# Substitutions in an antibody against PAP11

How can a binder fit a surface where acidic and basic side chains lie among aromatic rings? Covering nonpolar groups is usually favorable, but burying a charge without a partner is costly. This problem faces an antibody Fv against Arabidopsis thaliana PAP11 (probable plastid-lipid-associated protein 11, chloroplastic). All structures and outcomes here are computed predictions, untested by experiment.

Target: CSIFANPAQRAKRKLLELISEEDRGLRTQKDPKKRDEIVNAIESMTVIGRSSITTDDSLSATWRLLWTTEKEQLFIIEKAGLFGTTAGDVLQVIDVNKRILNNVITFPPDGVFFVRSDIDIASPQRVNFRFNSAVLRGKNWELPLPPFGKGWFENVYMDGEIRVAKDIRGDYLIVDRAPYNWTESFV

Starting design: VH: QVQLQESGPGLVKPSQTLSLTCTVSGYTFTSYYIHWVRQAPGQGLEWMGSINPSGGSTSYNQKFKDRLTISKDTSKNQVVLTMTNMDPVDTATYYCARDSGYDLFYYGMDVWGHGTLVTVSS VL: DIVMTQTPLSLPVTPGEPASISCRASQSVSSYLAWYQQKPGQAPRLLIYDASNRATGIPPRFSGSGYGTDFTLTINNIESEDAAYYFCQQYDNWPYTFGEGTKVEIK

Backbone model:
């Protein structure tokens, strides 16, 4: 590592260290001091990233959850055992050119809950979305769920490895680029 | 019936710390975000911040970031606003309000408390 | 911060007639706009969210329209109980901000 590593790389390392043992946010829910430290580190990343374009073609990826404050995702992750399973990777699959975003929660070996959305780029850092449909799927079955609402998120920092986002409700999301591509299977 | 009620001191001296409590009833406390909004006499509304009571995640108006803390007590169905270094310009009615949204959505603040007037004066 | 400018600031109205209140944002807020009613000594009441959707329990005489920077709250068939202050609120960007309000009063 170069002794001339820029402030962005140091801030990114600090953020990743702070979230590394927080169980994607489950432990942070119970530790307000730790959450405040992480949020402060996110604000440093926001300052670093505020002039960048985070909605270009490089946003198209399979993104994997590292940490969030969003209660619904954390509830599903925590309570998966009540349904006889454990939550695997939690993903955002984005294709900017096709204007789609799929939110995915995997339940190995065969389960998935996913929400299909349309997106539009509202600004250099902001994405609007509208949910179209939701599906809960197991090995030999699929249950469609009613679609719901819309919102926005803002990618306050993005590079070749991670993305940091804030949303309309004030929740935070930190994701990395998955080493695989997730695609929707047809039933 | 869904209800929110603010409580706390009506008078605070300059430089002191304000603590206000929002007590909720009639719904599951952890299911909805709570916002704090204030209104100076004869003035408009000013959003201060919010909390997700499920995990305690907060967002603050940057104007107040250095002196505002929003916290929760799930066992009492309460959200607490704490603001340090009060000044006479902070004299206002303080409201807590429930966010009607779910997940990434915001559908406005559909249930409000009655508000509590806080006067900051020596 | 996104500045929300309401016009008019005072609106005398006659019962049974329509009234309109304008709200202009200093930058696009897309459709992320809400309207509230506030009577003296009371907390605000949510009327409209997402620029045009009525909140639960709001009479159909209230309607909202607009996109981007220019929004309108329309009250058809004004009733005496509609005398109040009306506020727009954007939630496109932090901090959420409100307009200064429009006082609707019966002539």
């Amino acid at each position: 590592c170069s002794i001339f590593a820029n402030p962005a790389q140091r801030a990114k390392r600090k953020l990743l260290e702070l979230i590394s043992e927080e169980d994607r946010g489950l432990r942070t829910q119970k530790d307000p001091k730790k959450r405040d430290e992480i949020v402060n580190a996110i604000e440093s990343m926001t300052v670093i990233g505020r002039s960048s374009i985070t909605t270009d073609d490089s946003l198209s990826a399979t993104w994997r959850l590292l940490w969030t404050t969003e209660k619904e995702q954390l509830f599903i992750i925590e309570k998966a055992g009540l349904f006889g399973t454990t939550a695997g990777d939690v993903l955002q699959v984005i294709d900017v050119n096709k204007r789609i975003l799929n939110n995915v929660i995997t339940f190995p070996p065969d389960g998935v809950f996913f929400v299909r959305s349309d997106i539009d780029i509202a600004s250099p850092q902001r994405v609007n979305f509208r949910f179209n449909s939701a599906v809960l799927r197991g090995k030999n079955w699929e249950l469609p769920l009613p679609p719901f609402g819309k919102g926005w998120f803002e990618n306050v920092y993005m590079d070749g490895e991670i993305r940091v986002a804030k949303d309309i409700r004030g929740d935070y999301l930190i994701v990395d680029r998955a080493p695989y591509n997730w695609t929707e299977s047809f039933v | 019936q869904v209800q929110l009620q603010e409580s706390g001191p009506g008078l605070v001296k300059p430089s002191q710390t304000l603590s206000l409590t929002c007590t909720v009833s009639g719904y599951t406390f952890t299911s909805y975000y709570i916002h704090w909004v204030r209104q100076a006499p004869g003035q408009g509304l000013e959003w201060m911040g919010s909390i997700n009571p499920s995990g305690g995640s907060t967002s603050y108006n940057q104007k107040f970031k250095d002196r505002l803390t929003i916290s929760k007590d799930t066992s009492k169905n309460q959200v607490v606003l704490t603001m340090t270094n009060m000044d006479p310009v902070d004299t206002a009615t303080y409201y807590c309000a429930r966010d009607s949204g779910y997940d990434l959505f915001y559908y406005g603040m559909d249930v409000w408390g009655h508000g509590t007037l806080v006067t900051v004066s020596s | 911060d996104i500045v929300m400018t309401q016009t008019p600031l005072s609106l005398p109205v006659t019962p049974g007639e329509p009234a309109s209140i304008s709200c202009r944002a200093s930058q696009s807020v897309s459709s992320y706009l809400a309207w509230y009613q506030q009577k003296p000594g009371q907390a605000p009441r949510l009327l409209i969210y997402d620029a045009s959707n009525r909140a639960t329990g709001i009479p159909p005489r209230f309607s909202g329209s607009g996109y981007g920077t220019d929004f309108t709250l329309t009250i058809n068939n004004i009733e005496s109980e509609d005398a109040a202050y009306y506020f727009c609120q954007q939630y496109d960007n932090w901090p959420y901000t409100f307009g200064e309000g429009t006082k609707v009063e019966i002539k």

Numbering is sequential along each chain. Each step is compared with the baseline, the best design so far.

## Step 1: Heavy-chain Asp103 to Arg and Leu104 to Phe

The starting design has no reliable pose, so these CDR-H3 residues have no known contacts. Is predicted binding impaired by replacing them?

Result: No, it stays equally poor. The baseline stands.

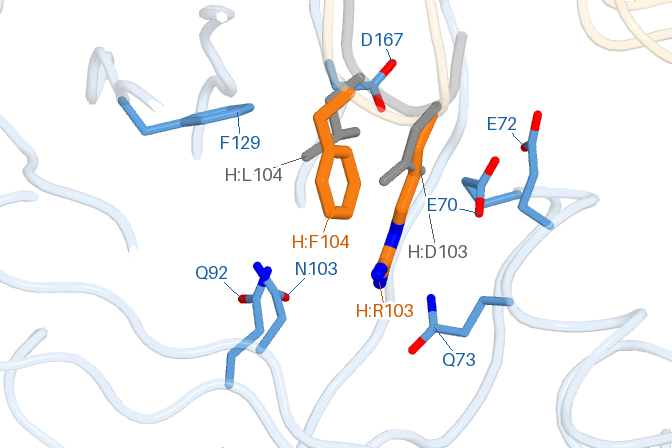
Heavy-chain Asp103 to Arg and Leu104 to Phe (old side chains gray, new orange), with target Glu70, Glu72 and Phe129 in blue. Here and below, any dashes link polar atoms that lie close in one sampled model; the text follows the consensus of the predictions, so the two can differ.

## Step 2: Heavy-chain Ser54 to Asp and Phe105 to Arg

What is the expected outcome of adding these charges to CDR-H2 and CDR-H3?

Result: Predicted binding is unchanged, still without a settled pose. Neither is kept.

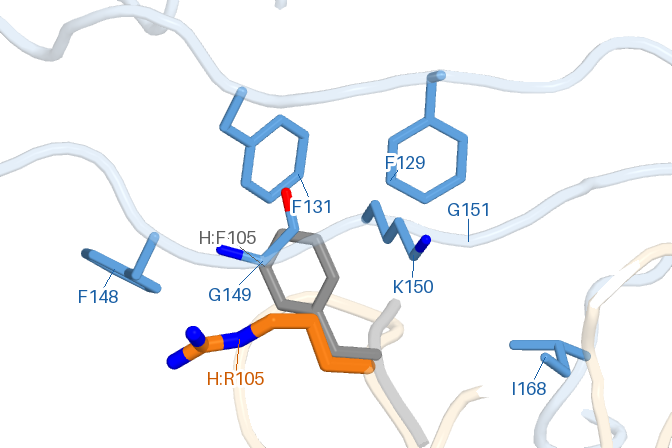
Heavy-chain Phe105 to Arg, with target Phe131, Phe148 and Lys150.

## Step 3: Heavy-chain Tyr102 to Trp

Is enlarging this CDR-H3 ring predicted to gain affinity?

Result: No, predicted affinity is just as poor and the pose uncertain. Tyr stays.

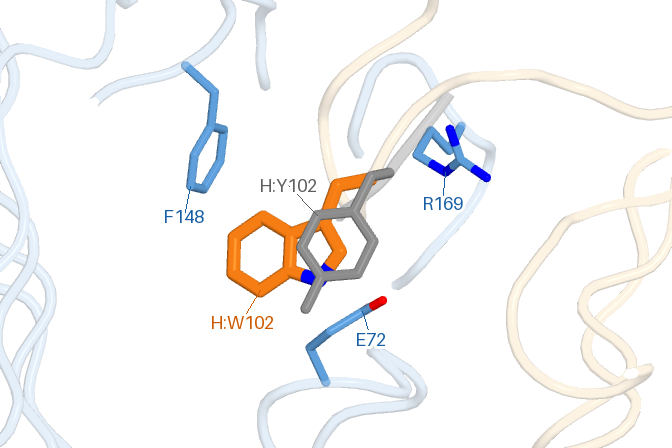
Heavy-chain Tyr102 to Trp, with target Glu72, Phe148 and Arg169.

## Step 4: Light-chain Ser30 to Asp and Ser31 to Asp

Do two carboxylates in CDR-L1 tend to improve or spoil modelled binding?

Result: They tend to improve it, and both are kept. Attraction to basic target residues is plausible, though no dependable pose shows it.

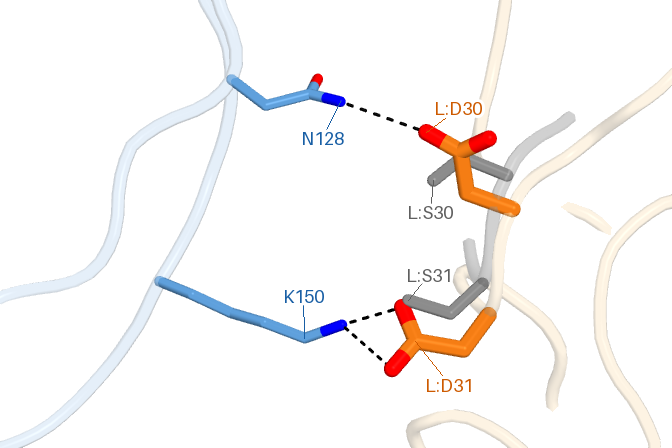
Light-chain Ser30 and Ser31 to Asp, with target Asn128 and Lys150.

## Step 5: Heavy-chain Asp103 to Tyr; light-chain Asp30 to Ser and Asp31 to Ser

Would weaker binding be predicted without these three negative charges?

Result: Yes, weaker binding is predicted, so the baseline stands. Neither design offers reliable contacts to explain why.

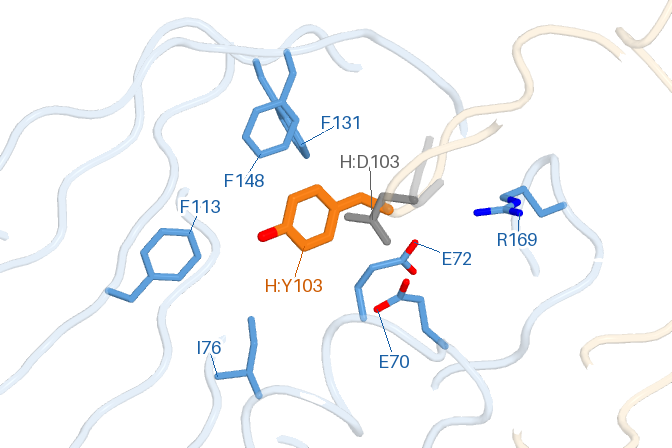
Heavy-chain Asp103 to Tyr, with target Glu70, Glu72 and Phe148.

## Step 6: Heavy-chain Ser57 to Tyr and Ser59 to Asn

Is computed binding impaired by enlarging these CDR-H2 serines?

Result: Not at all; it is greatly enhanced, and both substitutions are kept. A defined pose emerges, with Tyr57 against target Arg35, Val39, Trp67 and Thr69, and Asn59 grazing target Lys166 and Gly170. The added packing may anchor the loop.

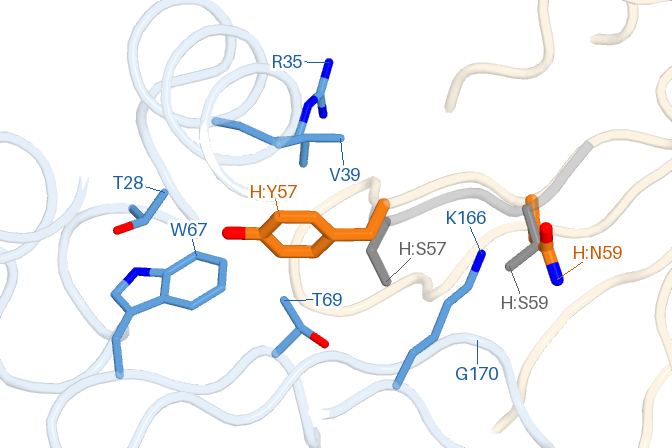
Heavy-chain Ser57 to Tyr and Ser59 to Asn, with target Arg35, Trp67 and Lys166.

## Step 7: Heavy-chain Asn52 to Tyr; light-chain Tyr32 to Met

Asn52 in CDR-H2 hydrogen-bonds to target Asp171 and the Thr69 backbone. Tyr32 in CDR-L1 hydrogen-bonds to target Asn128 and the Gly151 backbone, and rests against Trp152 and Ile168. What binding outcome is expected?

Result: Much diminished binding is expected, with no reliable pose. The baseline stands. Lost hydrogen bonds, crowding or the missing light-chain ring could each contribute.

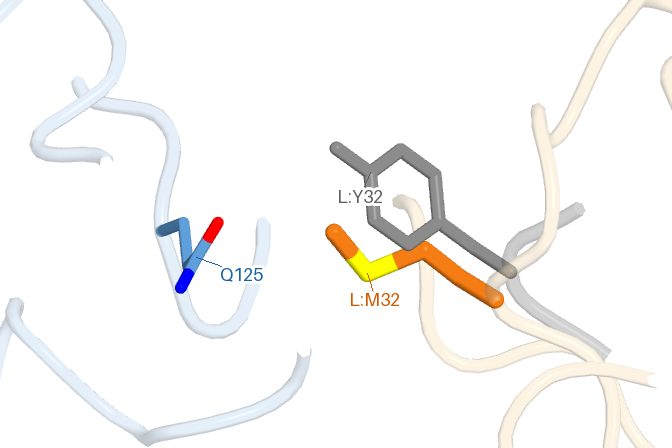
Light-chain Tyr32 to Met, with target Gln125 and the old binder overlaid on the new pose.

## Step 8: Heavy-chain Asn59 to Ser, Asp103 to Tyr and Tyr107 to Ser

Asp103 sits beside target Glu70 and Glu72, making a backbone hydrogen bond to the latter. Asn59 and CDR-H3 Tyr107 only brush the target. Is an affinity gain predicted?

Result: Yes, predicted affinity improves, and all three carry forward. Tyr103 meets target Phe148, Ser59 makes glancing contact and Ser107 none. Relief of charge repulsion may help, but is not isolated.

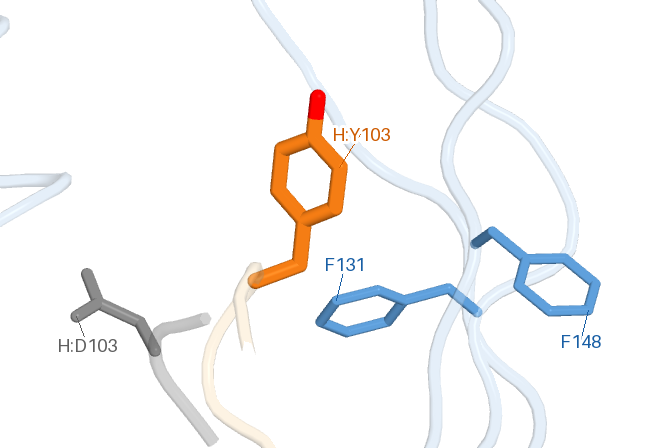
Heavy-chain Asp103 to Tyr, with target Phe131 and Phe148 and the old binder overlaid on the new pose.

## Step 9: Heavy-chain Ser50 to Ile, Ser100 to Asp and Tyr103 to Trp

Neither Ser50 (CDR-H2) nor Ser100 (CDR-H3) has a steady partner, while Tyr103 touches target Phe148. Do these substitutions tend to improve or spoil modelled binding?

Result: They probably spoil it, and are dropped. Ile50 reaches target Arg169, Trp103 adds contacts including target Glu72, Ile76 and Phe113, and Asp100 finds no partner. These richer contacts do not explain the outcome.

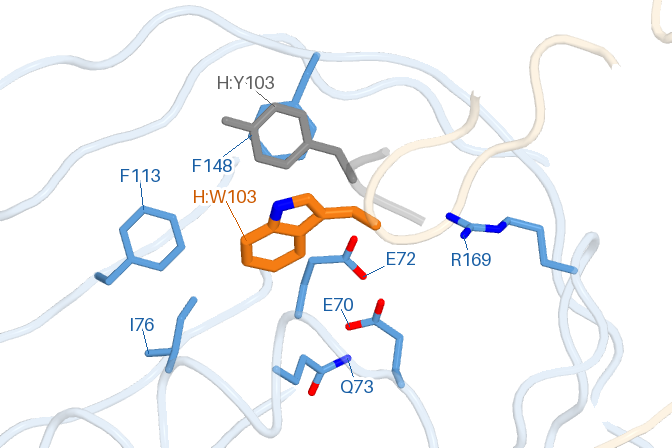
Heavy-chain Tyr103 to Trp, with target Glu72, Ile76, Phe113 and Phe148.

## Step 10: Heavy-chain Ser59 to Asn, Tyr102 to Asp and Ser107 to Tyr; light-chain Asp92 to Asn

The heavy-chain trio makes little contact, whereas CDR-L3 Asp92 forms a salt bridge with target Arg126. Would weaker binding be predicted after these substitutions?

Result: No; slightly better binding is predicted, and all four are kept. Asn59 hydrogen-bonds to target Lys166, Asn92 to target Arg126, and heavy-chain Phe105 gains aromatic packing. These may offset placing Asp102 near target Glu72.

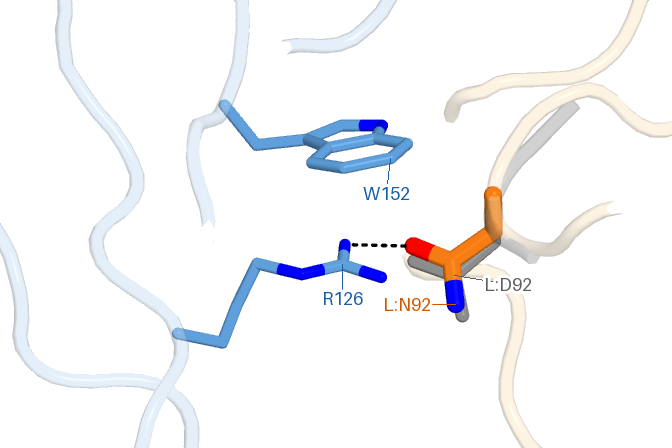
Light-chain Asp92 to Asn, with target Arg126 and Trp152.

## Step 11: Heavy-chain Ser31 to Asp, Tyr32 to His and Ser50 to Trp

In CDR-H1, Ser31 makes a backbone hydrogen bond to target Lys71, which Tyr32 grazes. Ser50 has no steady contact. Is predicted binding impaired?

Result: Yes, severely, and the pose becomes uncertain. The baseline stands. Crowding by Trp50 is one possible cause.

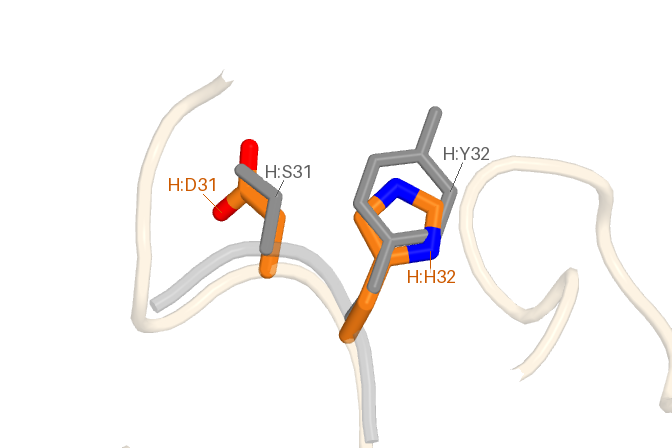
Heavy-chain Ser31 to Asp and Tyr32 to His, with the old binder overlaid on the new pose and no target residue near enough to draw.

## Step 12: Heavy-chain Ser31 to Asp, Ser50 to Trp and Leu104 to Trp

The same serines change, now with Leu104, which lies against target Glu70, Phe129 and Phe131. What outcome is expected?

Result: Far weaker binding is expected, again without a settled pose. Nothing is kept. The shared Asp31 and Trp50 are suspects, though neither is tested alone.

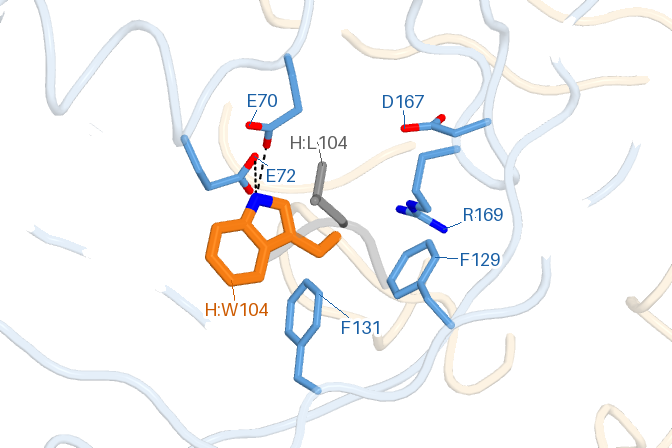
Heavy-chain Leu104 to Trp, with target Glu70, Phe129 and Phe131.

## Step 13: Heavy-chain Gly101 to Ser; light-chain Tyr32 to Trp

CDR-H3 Gly101 skims target Arg169, while Tyr32 both packs and hydrogen-bonds around target Gly151. Is this pair predicted to gain affinity?

Result: Yes, predicted affinity improves, and both are kept. Trp32 loses tyrosine's hydrogen bonds but covers target Lys150 as well as Gly151, Trp152 and Ile168. Ser101 has no steady contact, yet heavy-chain Asp102 and Leu104 gain backbone hydrogen bonds to target Lys71 and Glu72, respectively. Broader packing or a shifted loop could be responsible.

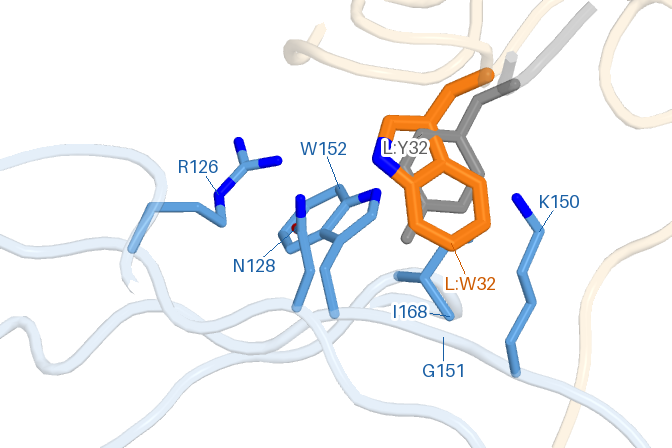
Light-chain Tyr32 to Trp, with target Lys150, Gly151, Trp152 and Ile168.

## Step 14: Heavy-chain Tyr57 to Gln

Tyr57 rests on target Arg35, Val39, Trp67 and Thr69. Does Gln tend to improve or spoil modelled binding?

Result: It seems to do neither, so Tyr stays. Gln57 packs against target Thr69 and Tyr172, suggesting that a ring is optional here.

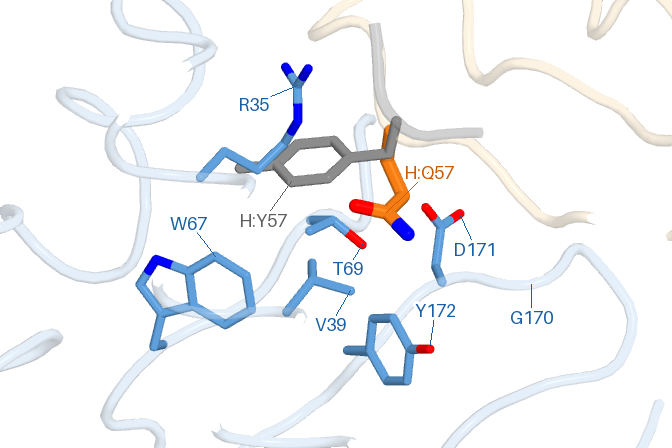
Heavy-chain Tyr57 to Gln, with target Trp67, Thr69 and Tyr172.

## What this target wants

The best design comes from step 13 and is predicted to bind far better than the start.

Final design: VH: QVQLQESGPGLVKPSQTLSLTCTVSGYTFTSYYIHWVRQAPGQGLEWMGSINPSGGYTNYNQKFKDRLTISKDTSKNQVVLTMTNMDPVDTATYYCARDSSDYLFYYGMDVWGHGTLVTVSS VL: DIVMTQTPLSLPVTPGEPASISCRASQSVDDWLAWYQQKPGQAPRLLIYDASNRATGIPPRFSGSGYGTDFTLTINNIESEDAAYYFCQQYNNWPYTFGEGTKVEIK

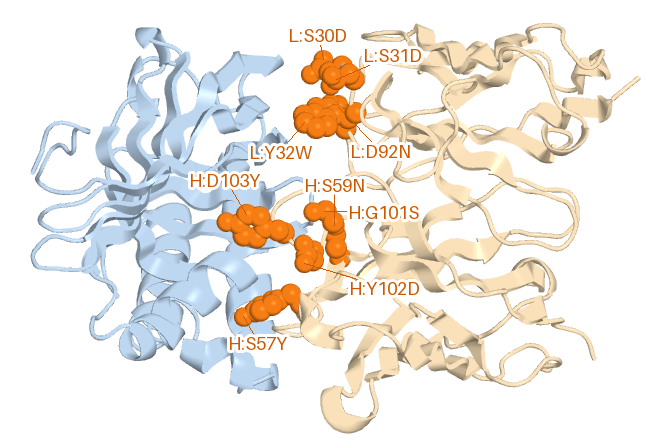
The final complex, with the target pale blue, the binder pale orange and side chains changed from the start as orange spheres.

In the light chain, the predictions favor an aromatic residue at 32 against target Trp152 and Ile168. They also favor Asp30 and Asp31, which end up hydrogen-bonded to target Asn128 and salt-bridged to target Lys150, respectively. Neutral Asn92 suffices beside target Arg126.

In the heavy chain, they favor hydrogen-bonding Asn at 52 and perhaps 59, Tyr or Gln at 57, and uncharged Tyr at 103 beside target Glu72. Nonpolar Leu104 and Phe105 cover target Phe131.

The predictions discourage enlarging heavy-chain 50, 52 or 104, or placing Asp at heavy-chain 31, although each warning rests on combined substitutions. Extra contacts alone do not guarantee better predicted binding.